Designing a Minibinder Against Bacterial FabZ

The binder covers a mixed surface of helices, strands and loops on FabZ (3-hydroxyacyl-[acyl-carrier-protein] dehydratase), an enzyme of bacterial fatty acid synthesis. Much of this patch is hydrophobic, with a few polar side chains and exposed backbone groups. Every structure and binding outcome here comes from computer prediction rather than measurement.

The target sequence: MNVTEIMQYLPHRYPFLLIDRVLDIDLEGQKITAMKNVTFNEPFFQGHFPGHPIMPGVMIVEAMAQVGGVLGLKLLQHEGHSTDNCLIYFMTVDKTKFRVPVVPGDTLTFKIHMTRRKGAICQLEAQAFVDDEMVCESQLKAMIKVNGDA

The starting 73-residue binder: MTEEQKKIVEEASKMFNFSGLFRVAFEAKKKGYSAEEAREMMKEATKGKLIEEETREFFINHLLEYFYGVKYQ

Each design makes one edit to the baseline, the best binder so far, and is compared with it.

1. Is E52->Y bad news for predicted binding? Yes, it's bad news. The binder's loop residue E52 forms a backbone-to-backbone hydrogen bond with target M91 and rests against T92. With tyrosine, the binder cannot be placed reliably, so there are no new contacts to interpret. The baseline stands.

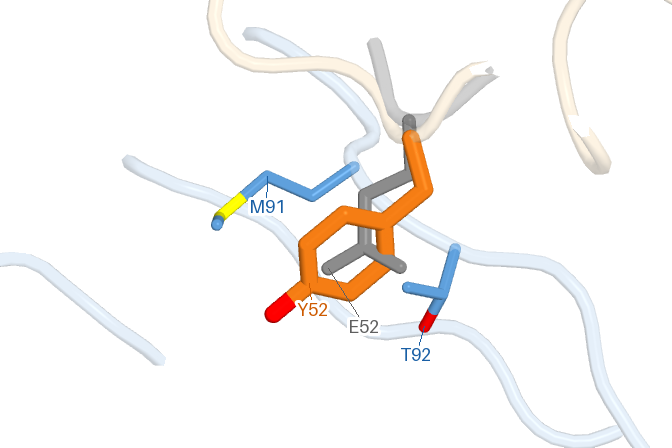
E52->Y near target M91 and T92, with the old side chain in gray, the new one in orange and target residues in blue. The close-ups each come from a single predicted structure, whose polar contacts are dashed; a bond that most other predictions lack is treated as absent in the text.

2. What verdict describes the predicted effect of F16->M on binding? None. In a binder loop, F16 touches target L10, P11, H12 and F90, while methionine keeps only P11. Binder N17 trades its hydrogen bond to the target's F90 backbone for one to H12, which binder S19 releases. The ring appears dispensable, but the edit is not kept.

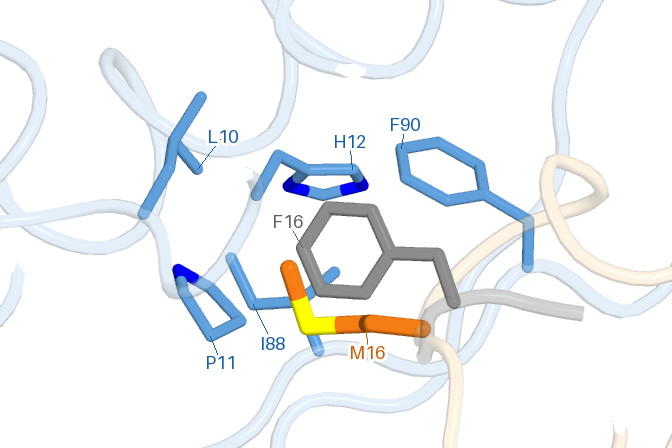
F16->M with target L10, P11, H12, I88 and F90.

3. Does F18->N enhance binding in the model? No, binding is essentially unaltered. The binder's F18, in the same loop, lies against target A65, F90 and V93. Asparagine gives these up and hydrogen bonds to target E62. The polar gain may offset the lost hydrophobic contact, and F18 stays.

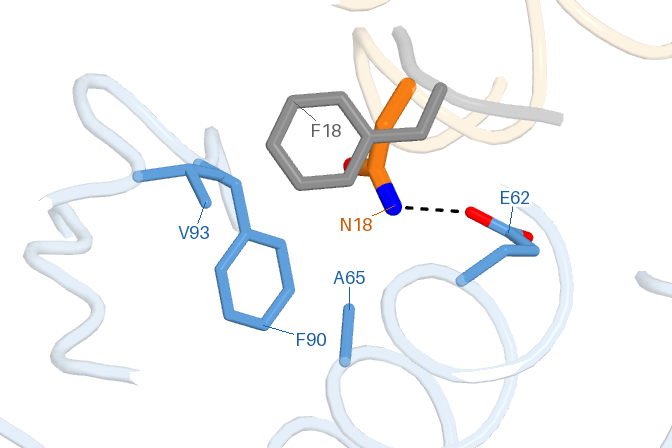
F18->N with target E62, A65, F90 and V93.

4. Assuming F16->Q were built, would it be expected to beat the baseline? Most likely, yes, and by a wide margin. Glutamine keeps target P11, leaves L10 and F90, and hydrogen bonds to H12 through its own backbone. Binder N17 now rests against target E62 and F90, and the binder's F18 backbone bonds to E62, although the earlier bonds from N17 and S19 to target F90 and H12 disappear. Since methionine also removes the ring without benefit, the gain plausibly comes from how the loop settles around glutamine. This design becomes the baseline.

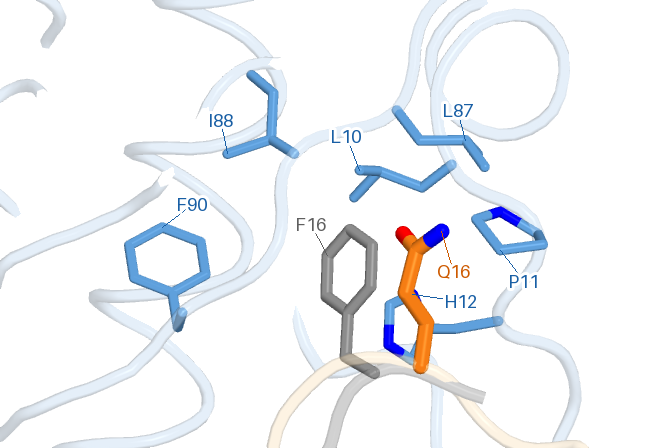
F16->Q with target L10, P11, H12, L87, I88 and F90.

5. May I ask whether F58->L is bad news for modelled binding? Yes, very bad news. On the binder's fourth helix, F58 now meets target V58, T96 and F98. Leucine leaves no trustworthy model of the complex. It is hydrophobic too, so the size or flat aromatic face of phenylalanine probably matters, and F58 stays.

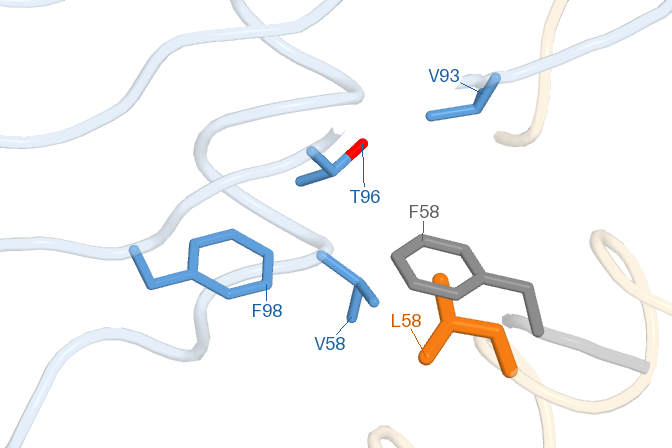
F58->L with target V58, V93, T96 and F98.

6. What is the computed consequence of L50->Y? None. The binder's loop residue L50 sits against target Y89 and M143. Tyrosine preserves both contacts and adds a hydrogen bond to target K145. Such a bond may gain little if water serves the lysine equally well. The baseline is unchanged.

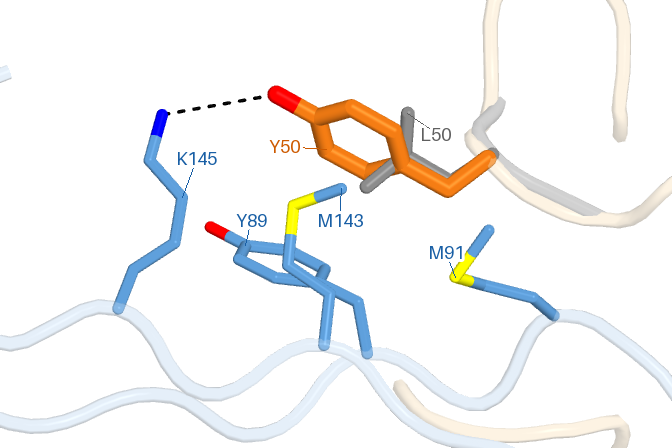
L50->Y with target Y89, M91, M143 and K145.

7. Does S19->I enhance predicted binding? No, it reduces it. On the binder's second helix, S19 hydrogen bonds to target E62. Isoleucine touches target F16, M59 and E62 but can bond to E62 only through its backbone. Binder N17 gains a bond to E62, while binder F22 shifts from target V58 and E62 toward F44. A small polar group seems to suit this spot beside a carboxylate better than a branched hydrocarbon, so S19 remains.

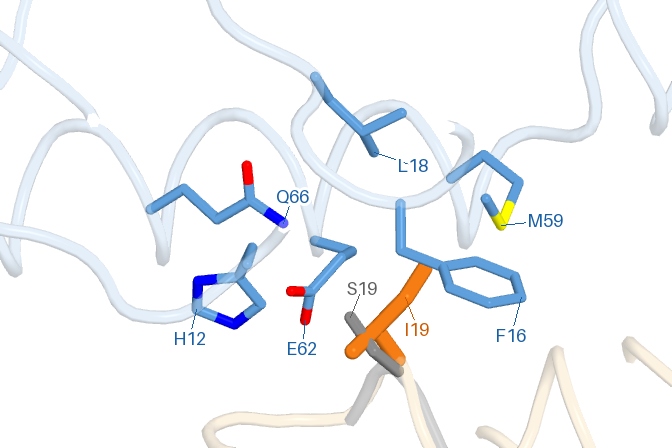
S19->I with target H12, F16, L18, M59, E62 and Q66.

8. If F22->Y were made, would we expect it to outdo the baseline? Probably not; it would fall far short. Also on the second helix, binder F22 contacts target V58, M59 and E62. Tyrosine keeps M59 and reaches target F16 but loses the others. Binder F26 also parts from target F44, and binder Y66 from F49. The added hydroxyl may be hard to fit into this largely hydrophobic space, and the edit is dropped.

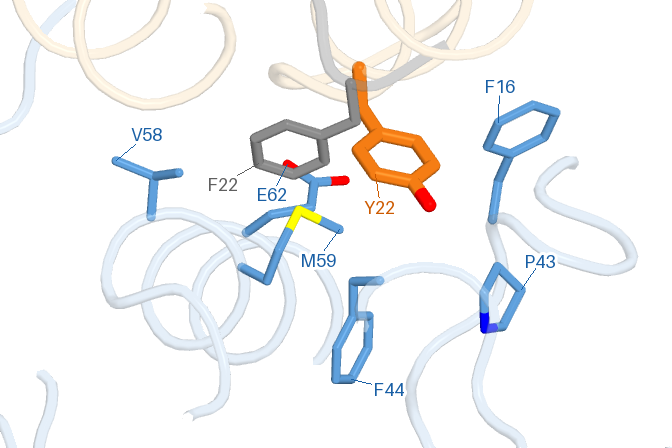
F22->Y with target F16, P43, F44, V58, M59 and E62.

9. Is H62->I bad news for computed binding? Yes, seriously so. Binder H62 sits a helical turn beyond binder F58 and likewise touches target V58 and F98. With isoleucine, the binder's position becomes uncertain. A flat ring may fit here better than a branched chain, though without a dependable structure this is conjecture. H62 is retained.

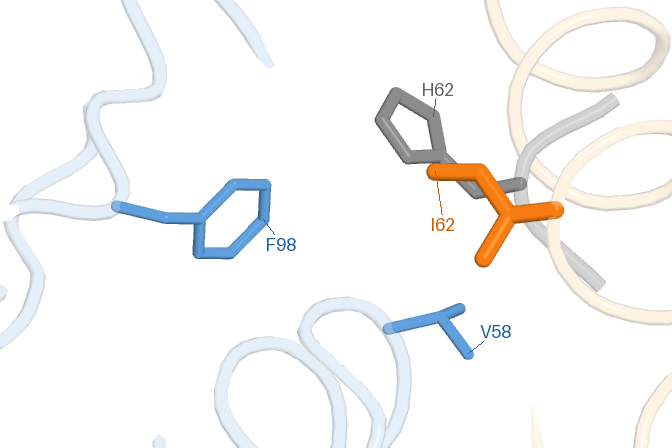
H62->I with target V58 and F98.

10. Which word sums up the predicted effect of F59->D? Decline, and a steep one. From the fourth helix, binder F59 nestles against target V58, V61 and V93. Aspartate yields no reliable binding arrangement. Valines offer nothing to compensate a buried charge, which probably adds to the cost of losing the ring. The baseline holds.

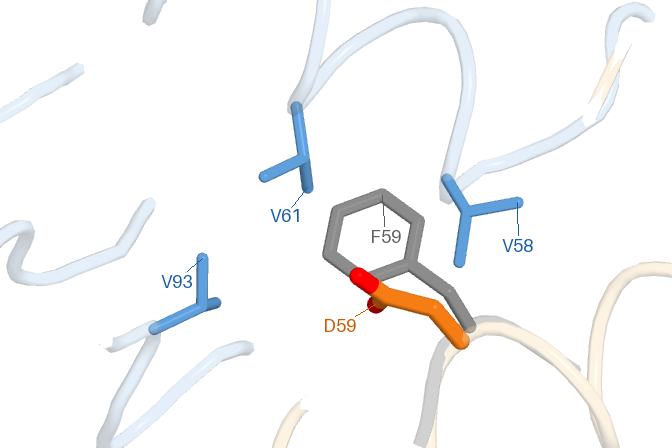
F59->D laid onto the earlier design's pose, with target V58, V61 and V93.

11. Does F59->L enhance modelled binding? No, it reduces it. Of the valines that phenylalanine touches, leucine reaches only target V58. Binder H62 gains a hydrogen bond to the target's G57 backbone, but binder Q16 loses its bond to H12, and binder F22 leaves target V58 and E62. Leucine does less harm than aspartate, suggesting that both hydrophobicity and reach count. F59 stays.

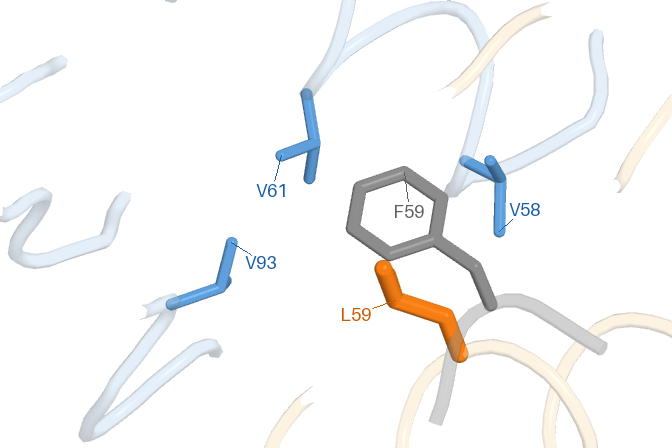
F59->L with target V58, V61 and V93.

12. Were R23->D built, would it be predicted to beat the baseline? Probably not; it would trail far behind. On the second helix, binder R23 leans on target F16. With aspartate, the model finds no convincing placement for the binder. Arginine's long chain and positive tip can suit an aromatic ring, whereas aspartate is short, negative and less favorable in helices. Any of these differences could matter, and R23 is kept.

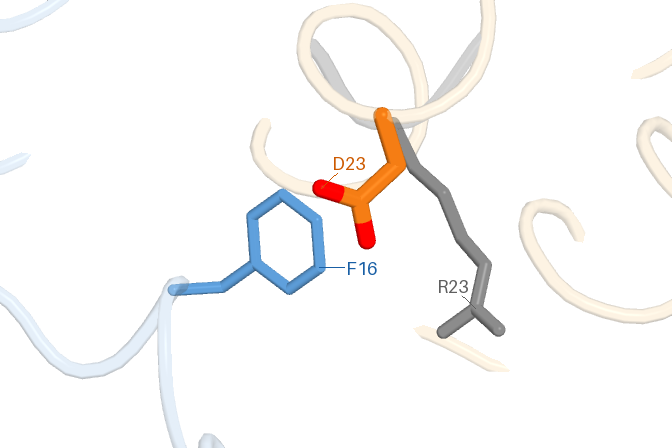
R23->D laid onto the earlier design's pose, with target F16.

13. Might E52->I be bad news for predicted binding? Yes, very much so. Isoleucine keeps glutamate's backbone bond to target M91 and its contact with T92, so the local contacts do not explain the drop. Farther away, binder F22 moves from target V58 and E62 to F44, and binder F26 exchanges target F16 for Q46. The edit is discarded.

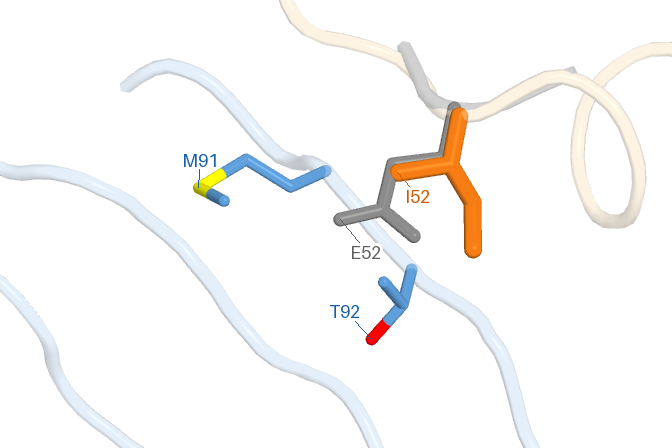
E52->I with target M91 and T92.

14. What does F22->I bring to computed binding? Improvement. Isoleucine keeps phenylalanine's contacts with target M59 and E62 and swaps V58 for target F16. Tyrosine makes that swap too, so reaching F16 is not enough by itself. More likely, a compact nonpolar side chain fits without disturbing its neighbors. This design becomes the baseline, carrying both F16->Q and F22->I.

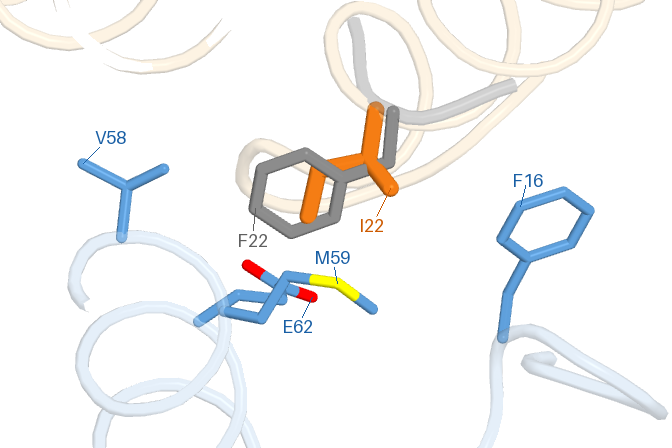
F22->I with target F16, V58, M59 and E62.

15. Does N17->T enhance binding in the prediction? No, it stays about the same. The binder's loop residue N17 touches target E62 and F90. Threonine hydrogen bonds to target H12 and E62 and contacts A65, Q66 and F90. However, binder S19 loses its bond to E62, binder F26 leaves target M59, and binder F59 leaves V93. Gains and losses seem to cancel, and N17 stays.

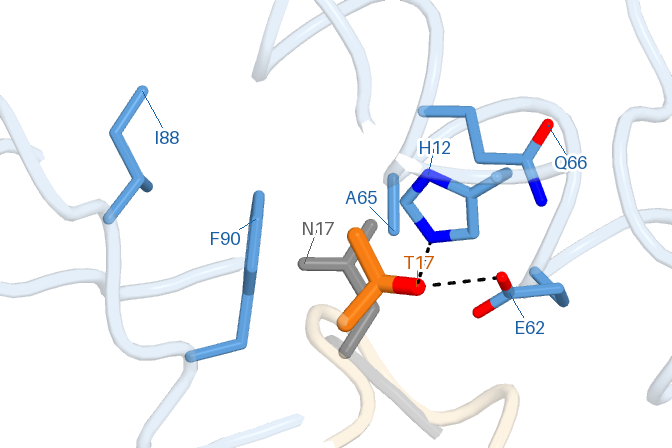
N17->T with target H12, E62, A65, Q66, I88 and F90.

16. Assuming L50->I were built, would it be expected to surpass the baseline? Probably not; they'd be even. Isoleucine adds target M91 to leucine's contacts with Y89 and M143. The binder's Y66 backbone gains a bond to target H48, while binder F67 loses touch with that residue. As with tyrosine, this position appears to accept another sizable side chain without profiting, so L50 remains.

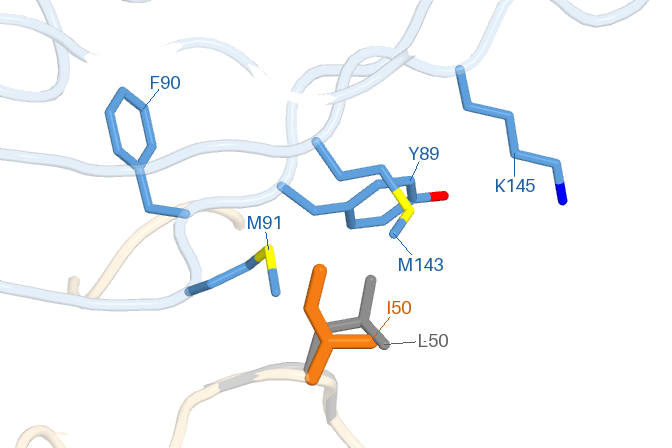
L50->I with target Y89, F90, M91, M143 and K145.

17. Is E52->Y bad news for predicted binding on the present baseline? Yes, it's bad news here too. This time the complex can be interpreted: tyrosine keeps the backbone bond to target M91 and the T92 contact, and also rests on M91, while binder F26 loses target M59. These contacts give no clear cause, but both tyrosine and isoleucine fare worse than glutamate, hinting that its charge or flexibility helps. E52 is retained.

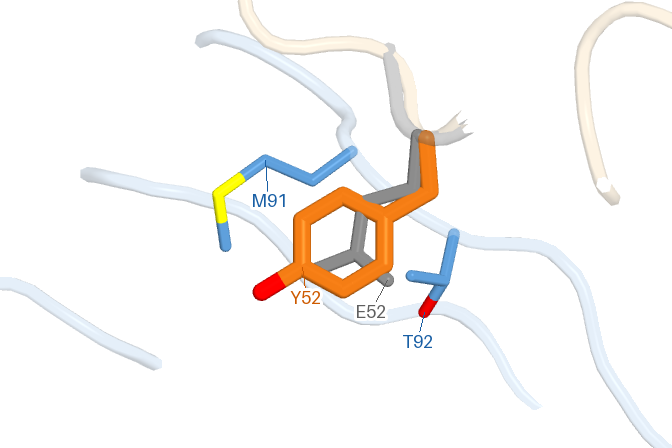
E52->Y with target M91 and T92.

The best design overall carries F16->Q and F22->I. It is predicted to bind far better than the starting binder, with a confidently modelled interface.

Its sequence: MTEEQKKIVEEASKMQNFSGLIRVAFEAKKKGYSAEEAREMMKEATKGKLIEEETREFFINHLLEYFYGVKYQ

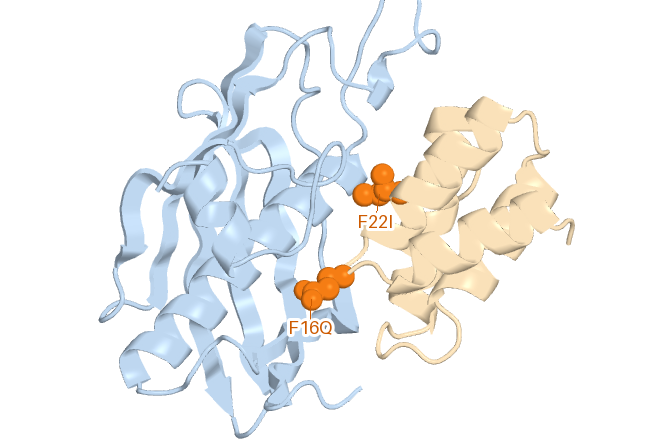
The final complex, with the target in pale blue, the binder in pale orange and the side chains that differ from the start as orange spheres.

What does FabZ want from a binder? The predictions favor rings on the fourth helix: binder F58 and H62 against target V58 and F98, and binder F59 across target V58, V61 and V93. On the second helix, they favor a small polar S19 beside target E62, a compact hydrophobic I22 against target F16 and M59, and a long, positive R23 over target F16. In the loops, they favor binder Q16 beside target P11 and H12, and binder E52 along the target's M91 strand. Binder positions 17, 18 and 50 tolerate the alternatives tried.

The predictions argue against aliphatic replacements for the fourth helix's rings, aspartate at binder position 23 or 59, tyrosine at 22, isoleucine at 19, and bulky hydrophobic residues at 52. An added contact or hydrogen bond is no guarantee of a predicted gain, so each edit is best judged by what happens across the whole interface.